Designing an antibody Fv against the exodeoxyribonuclease 7 small subunit

The target is the small subunit of exodeoxyribonuclease 7 from Candidatus Egerieicola, or possibly one domain of it. The binding site spans its N-terminal tail and the helical surface that follows. All structures and outcomes here are computed, and none has been checked by experiment.

Target: MAQKKVSLEENLQTLETLVDQLEQGQLGLNESLELYQKGVKLVQSCEKQITQAKLKVTQISAQAEPESALPEGGEQG

Starting design: VH: QVQLQESGPGLVKPSETLSLTCTVSGYPINDDDSWGWIRQPPGKGLEWIGSIAHLGITSYNPSLKTRVTISVDTSKNQFSLKLSSVTAADTAVYYCAREEFSYNYRTGVPSRNFVIWGQGTMVTVSS VL: QSALTQPPSASGSPGQSVTISCTGTSSDVGDLDTASWYQQHPGKAPKLMIYEVSKRPSGVPDRFSGSKSGNTASLTVSGLQAEDEADYYCSSYIRKLRTVFGGGTKLTVL

Predicted starting complex, target first:
Amino acid sequence: MAQKKVSLEENLQTLETLVDQLEQGQLGLNESLELYQKGVKLVQSCEKQITQAKLKVTQISAQAEPESALPEGGEQG
Amino acid sequence: QVQLQESGPGLVKPSETLSLTCTVSGYPINDDDSWGWIRQPPGKGLEWIGSIAHLGITSYNPSLKTRVTISVDTSKNQFSLKLSSVTAADTAVYYCAREEFSYNYRTGVPSRNFVIWGQGTMVTVSS
Amino acid sequence: QSALTQPPSASGSPGQSVTISCTGTSSDVGDLDTASWYQQHPGKAPKLMIYEVSKRPSGVPDRFSGSKSGNTASLTVSGLQAEDEADYYCSSYIRKLRTVFGGGTKLTVL
């Protein structure tokens, strides 16, 4: 049941290839439009992965800080 | 378990199109998968023909690029190779393979690994 | 694209170590960690033995090891056994979803 997850690194390689194909100018209009649409999807995927990585770094940094229980033993009483 | 099986004509006439299909069993193909075609002329080494990556993005060996088309048919759980305008030089055993990319953080360039191969099918180009 | 150069043959006696080289350029070997090695017995499909220069897939014995120095990747087979007699191919992923293979090395166990 494990589904393949495409890494950021793999997505970037695919995007670089796609951009190279568009820049070579060898494609017809329809093929270029299809490739461009796939490029938009790739960019969106990369942005999502980068955002998720930034969030995870923030979470790791917060977990590494000392627990900020009340510095003075705040007793209710 | 995932298994790959090549099928297609074993004999192709010069100038015609070589057409092969790889049937994938034990695994439903989807848009995130990557698949490759590799060939091996008799008594010679392996040559990467091309691959189809996620989203159907293809890449081809530059020496073959103008003659190669690779496609996926998810409804049949198959991917295919077409090589046009064949000559005797295209006589080879043709393999299909499942690809996996692995991370490398040092360079930012992942490794492409052909992790599962079909058994290969011999294609002879002869008049 | 760039060819990867392998010696056409290598040999060793049972129990010895043999190293097979795979030389390319900075752009296909030196600056990358994408070198892989495939073993192929006669009449059989290749099998992945080493990826990312030095990593072994599950099920590959640890007597198979990989390394890289400069523009040369190497496969070392230690404790050589009769079943190691096969053809060995290096490959490298060279960006933009392109792959190159070496010419292959026939390993003979004497």

Numbering runs sequentially along each chain, and binder residues are marked VH or VL. Initially, CDR-H1 meets target Lys4 and Val6, CDR-H2 reaches Thr14, Lys38 and Leu42, CDR-H3 lies against Glu9 and Glu10, and CDR-L3 extends from Gln13 to Asp20.

1. Introducing VH P28S, N30S and G56E into the binder decreases its predicted affinity. VH Pro28 and Asn30 have no steady target contact, and VH Gly56 only grazes target Lys38. The mutant cannot be placed reliably on the target, and the responsible substitution is unclear.

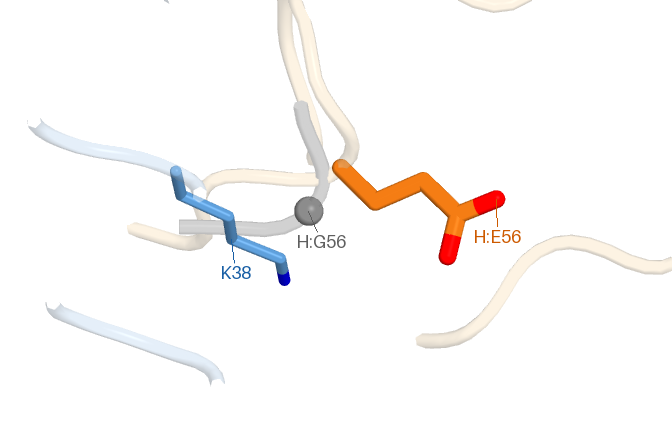
VH G56E near target Lys38, with old side chains in gray, new ones in orange and target residues in blue. These views use one predicted model apiece and draw its polar contacts as dashes; only those that persist from model to model count as bonds in the text.

2. The VH G56E mutant is predicted to be less able to bind. Glutamate might seem a natural partner for target Lys38, yet no dependable pose emerges. This substitution alone is therefore unfavorable in the starting design, although the contacts do not say why.

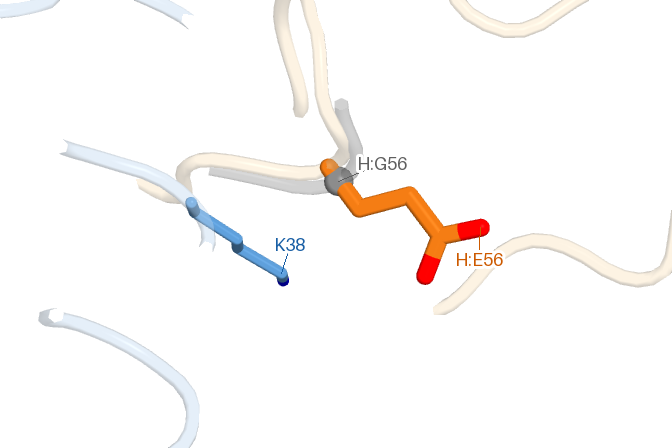
VH G56E beside target Lys38.

3. Of the best design so far and the VL R95I mutant, the better predicted binder is the former. VL Arg95 only brushes target Gln13, but with isoleucine the pose becomes uncertain. Target Glu16 is nearby, so a positive side chain may suit this spot better than a hydrophobic one.

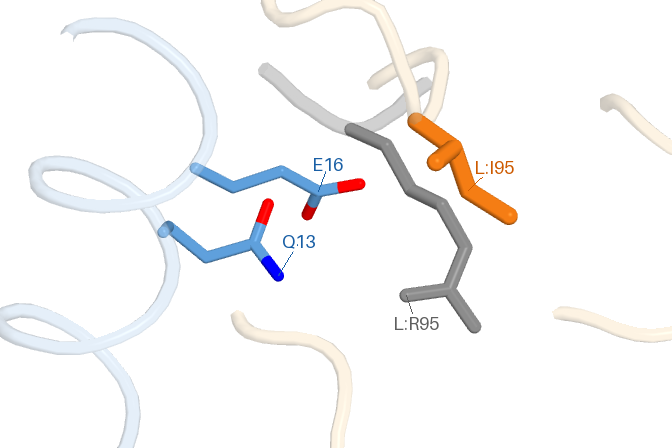
VL R95I, laid onto the earlier design's pose, with target Gln13 and Glu16.

4. Introducing VH V109A with VL K96G and L97G lowers the predicted affinity. VH Val109 hardly meets the target, but VL Lys96 forms a salt bridge with target Asp20, and VL Leu97 rests on Thr14 and Thr17. The mutant has no reliable pose. Glycines remove both side chains and may loosen the loop, though the effects cannot be separated.

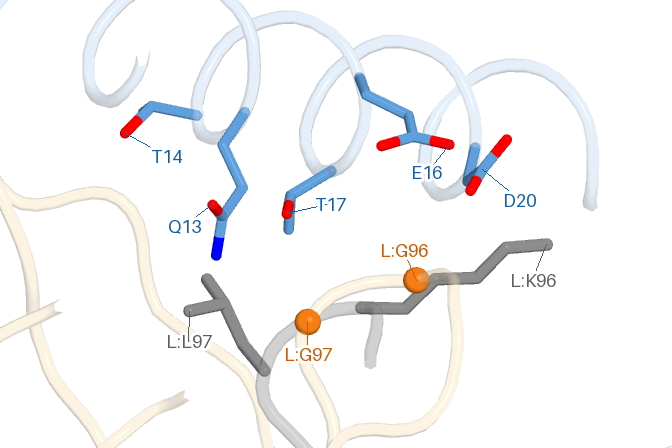
VL K96G and L97G with target Gln13, Thr14, Glu16, Thr17 and Asp20.

5. The VH D32R and I57V mutant is expected to be better able to bind. VH Arg32 keeps aspartate's contacts with target Lys4 and Val6, and its longer side chain also packs against and hydrogen-bonds to Gln3. The smaller VH Val57 keeps target Thr14 but gives up Lys38. Arginine's reach is a plausible but unisolated source of the gain. Both substitutions are carried forward.

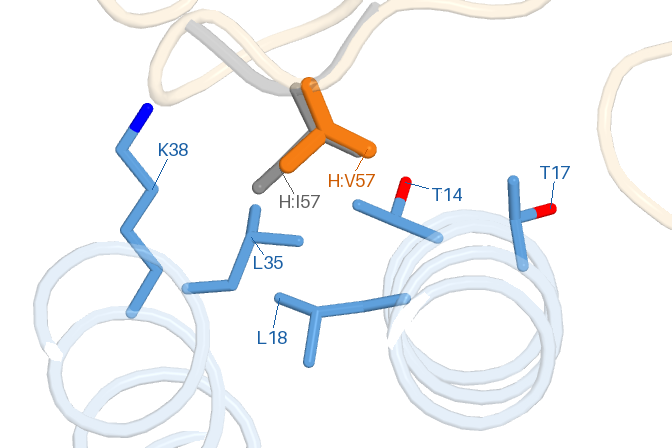
VH I57V with target Thr14, Thr17, Leu18, Leu35 and Lys38.

6. Between the best design so far and the VH D33Y, H54K and G56Y mutant, the former is predicted to bind better. VH His54 hydrogen-bonds to target Asn11 and Thr14 amid Val6, Glu10 and Leu42. The mutant adopts a different pose, in which VH Lys54 merely grazes target Glu16 and neither tyrosine finds a steady partner. Losing the compact, polar ring may contribute.

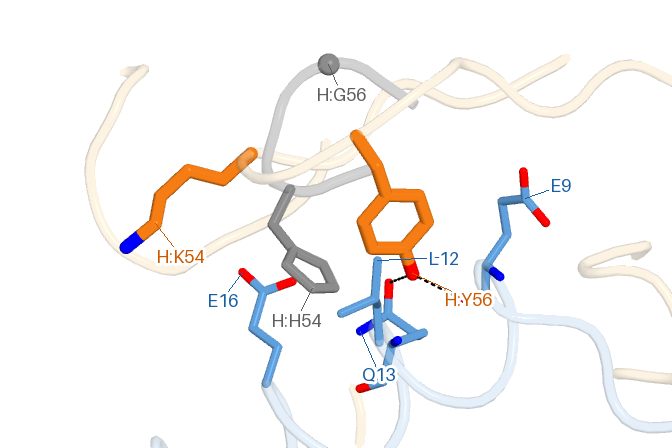
VH H54K and G56Y with target Glu9, Leu12, Gln13 and Glu16, the old binder laid onto the new pose.

7. Introducing VH E99D and P110F with VL K96R leaves the predicted affinity about unchanged. VH Asp99 loses a marginal contact with target Lys4, while VH Phe110 adds packing against Glu10. VL Arg96 forms salt bridges with target Glu16 as well as Asp20, but loses the backbone hydrogen bond to Gln13. With no net benefit, none is kept.

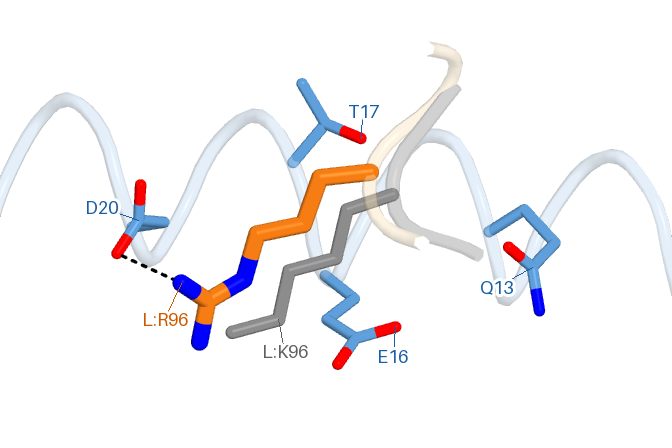
VL K96R with target Gln13, Glu16, Thr17 and Asp20.

8. The VH R112Y mutant is predicted to be better able to bind. Arginine has no steady target contact, whereas tyrosine packs against and hydrogen-bonds to target Glu10. VH Phe101 also gains packing on target Glu9 and Gln13, and VH Tyr105 a hydrogen bond to Glu9. These gains apparently outweigh the loss of VH Pro110's contact with Glu9 and VL Lys96's backbone hydrogen bonds. The tyrosine is carried forward.

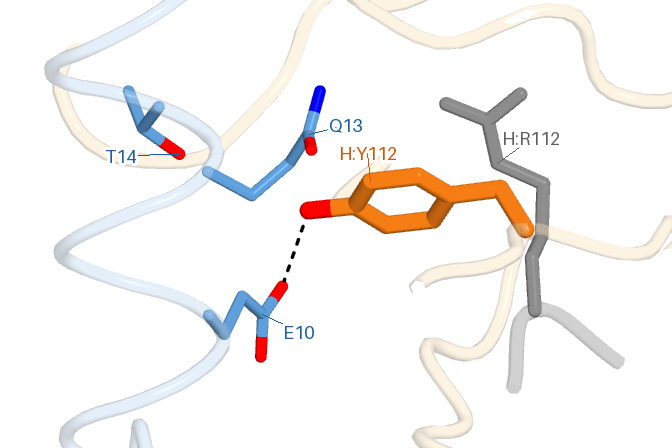
VH R112Y with target Glu10, Gln13 and Thr14.

9. Of the best design so far and the mutant with VH L55F, VL R95S and VL K96L, the former is by far the better predicted binder. VL Arg95 now pairs with target Glu16, and VL Lys96 with Asp20, while VH Leu55 lies against target Lys41 and Leu42. No credible pose is found for the mutant. Removing both positive charges is a likely cause, but the bulkier phenylalanine could also contribute.

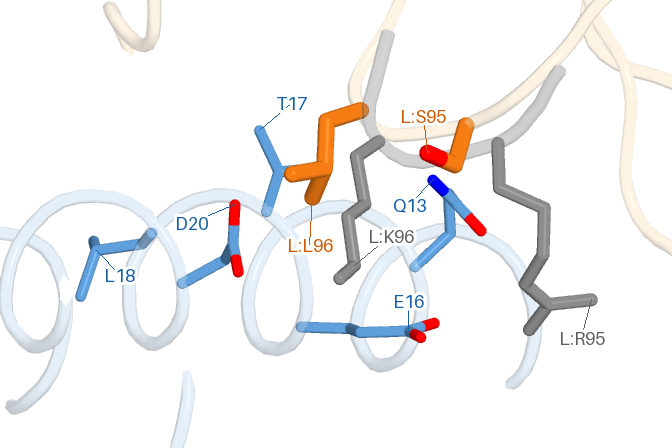
VL K96L and R95S, laid onto the earlier design's pose, with target Gln13, Glu16, Thr17, Leu18 and Asp20.

10. Introducing VH N30S, G56E and V57I increases the predicted affinity. VH Ser30 loses asparagine's hydrogen bond to target Gln3, and VH Glu56 loses glycine's backbone bond to Lys38. The restored VH Ile57, however, extends from target Thr14 to Thr17, Leu18 and Lys38. Elsewhere, VH Tyr27 gains a hydrogen bond to the target's Lys4 backbone, while VH His54 lets go of Glu10 and Thr14. Broader packing may explain the gain, but no substitution is isolated. All are carried forward, including G56E, whose earlier cost may depend on context or be masked here.

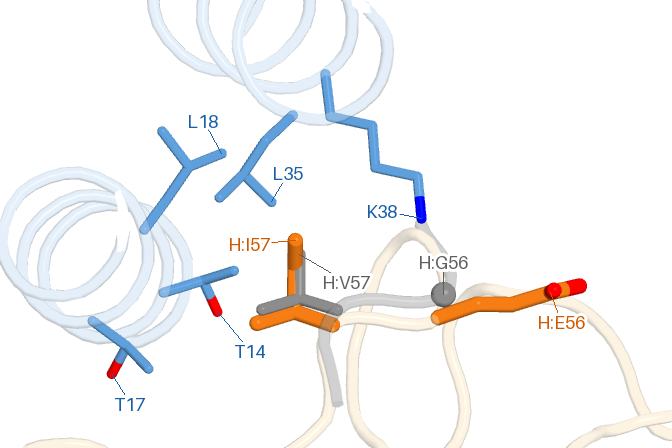
VH V57I and G56E with target Thr14, Thr17, Leu18, Leu35 and Lys38.

11. The VH S59Y mutant is expected to be less able to bind. Serine only skims target Gln21, whereas tyrosine packs against Thr17. However, VL Tyr93 loses its packing on target Gln13, and VL Lys96 on Glu16. The large ring may gain its contact by nudging CDR-L3 aside.

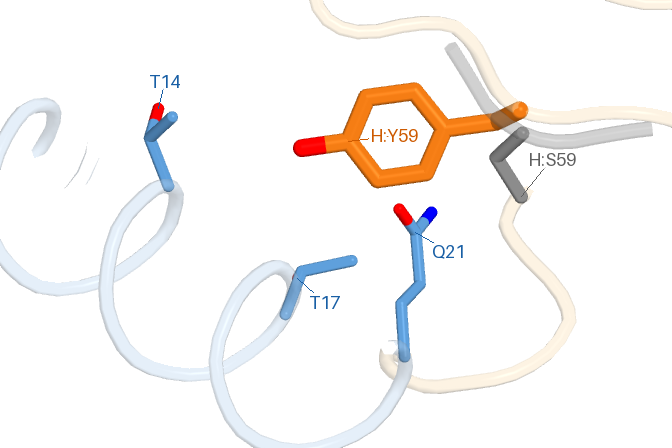
VH S59Y with target Thr14, Thr17 and Gln21.

12. Between the best design so far and the VH D33F and F101K mutant, the prediction strongly favors the former. VH Asp33 only brushes target Lys4, but VH Phe101 spreads across Glu9, Glu10 and Gln13. The mutant has no trustworthy pose. Lysine may be a poor substitute for that flat ring despite the nearby acids, though D33F could share the blame.

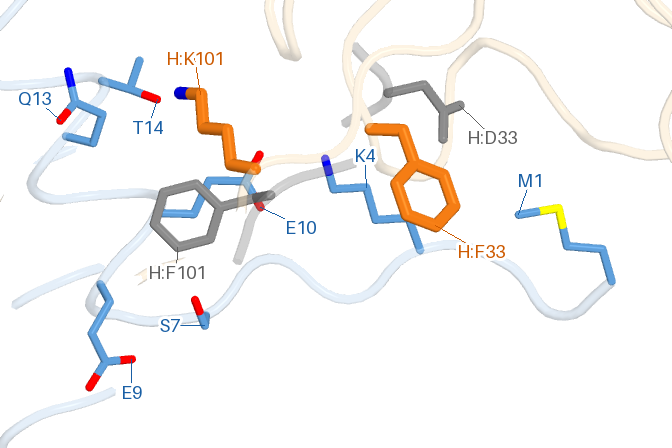
VH F101K and D33F, laid onto the earlier design's pose, with target Met1, Lys4, Ser7, Glu9, Glu10, Gln13 and Thr14.

13. Introducing VH Y103F leaves the predicted affinity essentially unchanged. Both rings rest against target Glu9, so the hydroxyl appears dispensable. Tyrosine stays.

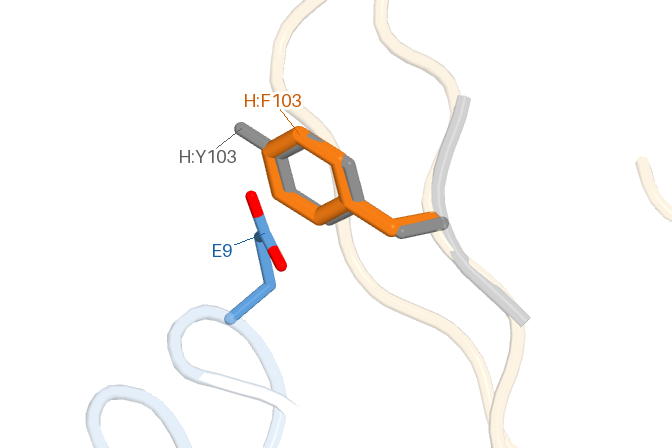
VH Y103F beside target Glu9.

14. The VH I57L mutant is predicted to be about as able to bind. Leucine keeps the packing on target Thr14, Thr17 and Leu18 and loses Lys38, suggesting that either branching pattern fits. Isoleucine stays.

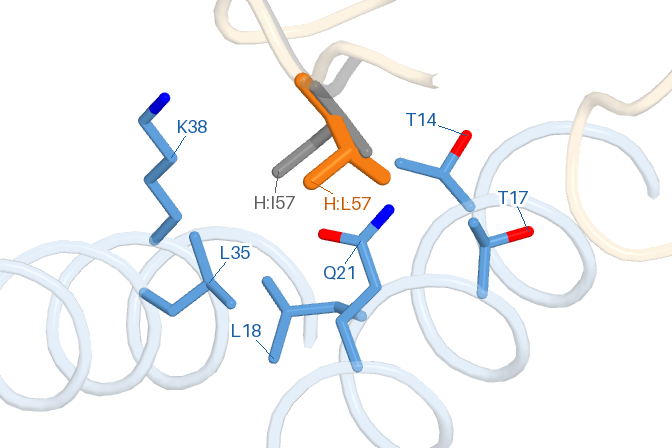
VH I57L with target Thr14, Thr17, Leu18, Gln21, Leu35 and Lys38.

15. Of the best design so far and the mutant with VH S34T, VH E99M and VL Y93F, neither is clearly the better predicted binder. VH position 34 still only grazes target Lys4 and Glu10, and VH position 99 remains without a steady contact. VL Phe93 keeps the packing on target Gln13 without tyrosine's hydrogen bond, which suggests that bond is not essential. None is kept.

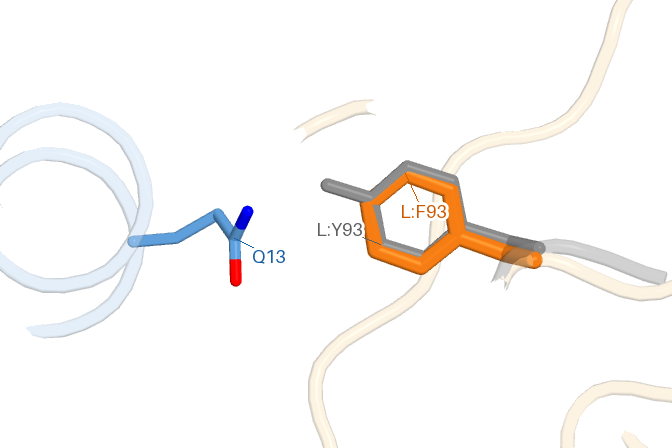
VL Y93F beside target Gln13.

16. Introducing VH E56A, T58H and F101V decreases the predicted affinity. VH Ala56 still grazes target Lys38, and VH His58 keeps the backbone hydrogen bond to Gln21. VH Val101, however, reaches only target Glu10. VH Tyr105 loses target Glu9 and VH Tyr27 its bond to Lys4, although VH Tyr103 gains Ser7 and VH Pro110 regains Glu9. The smaller side chain at VH 101 is the likeliest cause, but is not tested alone.

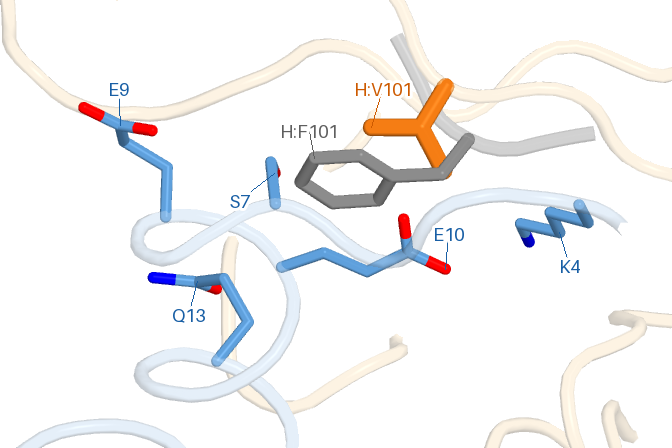
VH F101V with target Lys4, Ser7, Glu9, Glu10 and Gln13.

The best design overall is mutant 10, which differs from the start by VH N30S, D32R, G56E and R112Y. It is predicted to bind far better than the starting design, with moderate confidence in the modelled interface.

Final design: VH: QVQLQESGPGLVKPSETLSLTCTVSGYPISDRDSWGWIRQPPGKGLEWIGSIAHLEITSYNPSLKTRVTISVDTSKNQFSLKLSSVTAADTAVYYCAREEFSYNYRTGVPSYNFVIWGQGTMVTVSS VL: QSALTQPPSASGSPGQSVTISCTGTSSDVGDLDTASWYQQHPGKAPKLMIYEVSKRPSGVPDRFSGSKSGNTASLTVSGLQAEDEADYYCSSYIRKLRTVFGGGTKLTVL

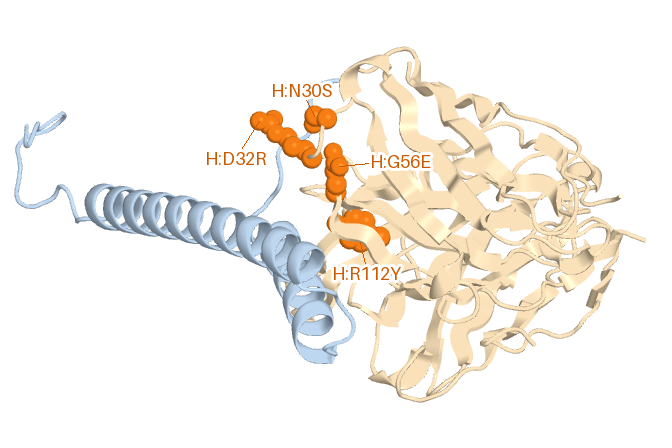
The final complex, with the target pale blue, the binder pale orange and side chains that differ from the start as orange spheres.

The predictions favor aromatic side chains against target Glu9, Glu10 and Gln13, notably VH Phe101 and Tyr112, supported by VH Tyr105 and a ring at VH 103 and VL 93. They favor positive side chains at VL 95 and 96, facing target Glu16 and Asp20, and isoleucine or leucine at VH 57, over Thr14, Thr17 and Leu18. VH Tyr27 and Arg32 hold the target's tail around Lys4, while VH His54 hydrogen-bonds to Asn11 and VH Leu55 packs against Lys38 and Leu42.

The predictions argue against a bulky ring at VH 59 and against removing the positive charges from CDR-L3. Replacing VH His54 or Phe101 also looks risky, though that evidence comes only from combined substitutions. A new contact is favored only when the surrounding interface holds up well enough to leave a net gain.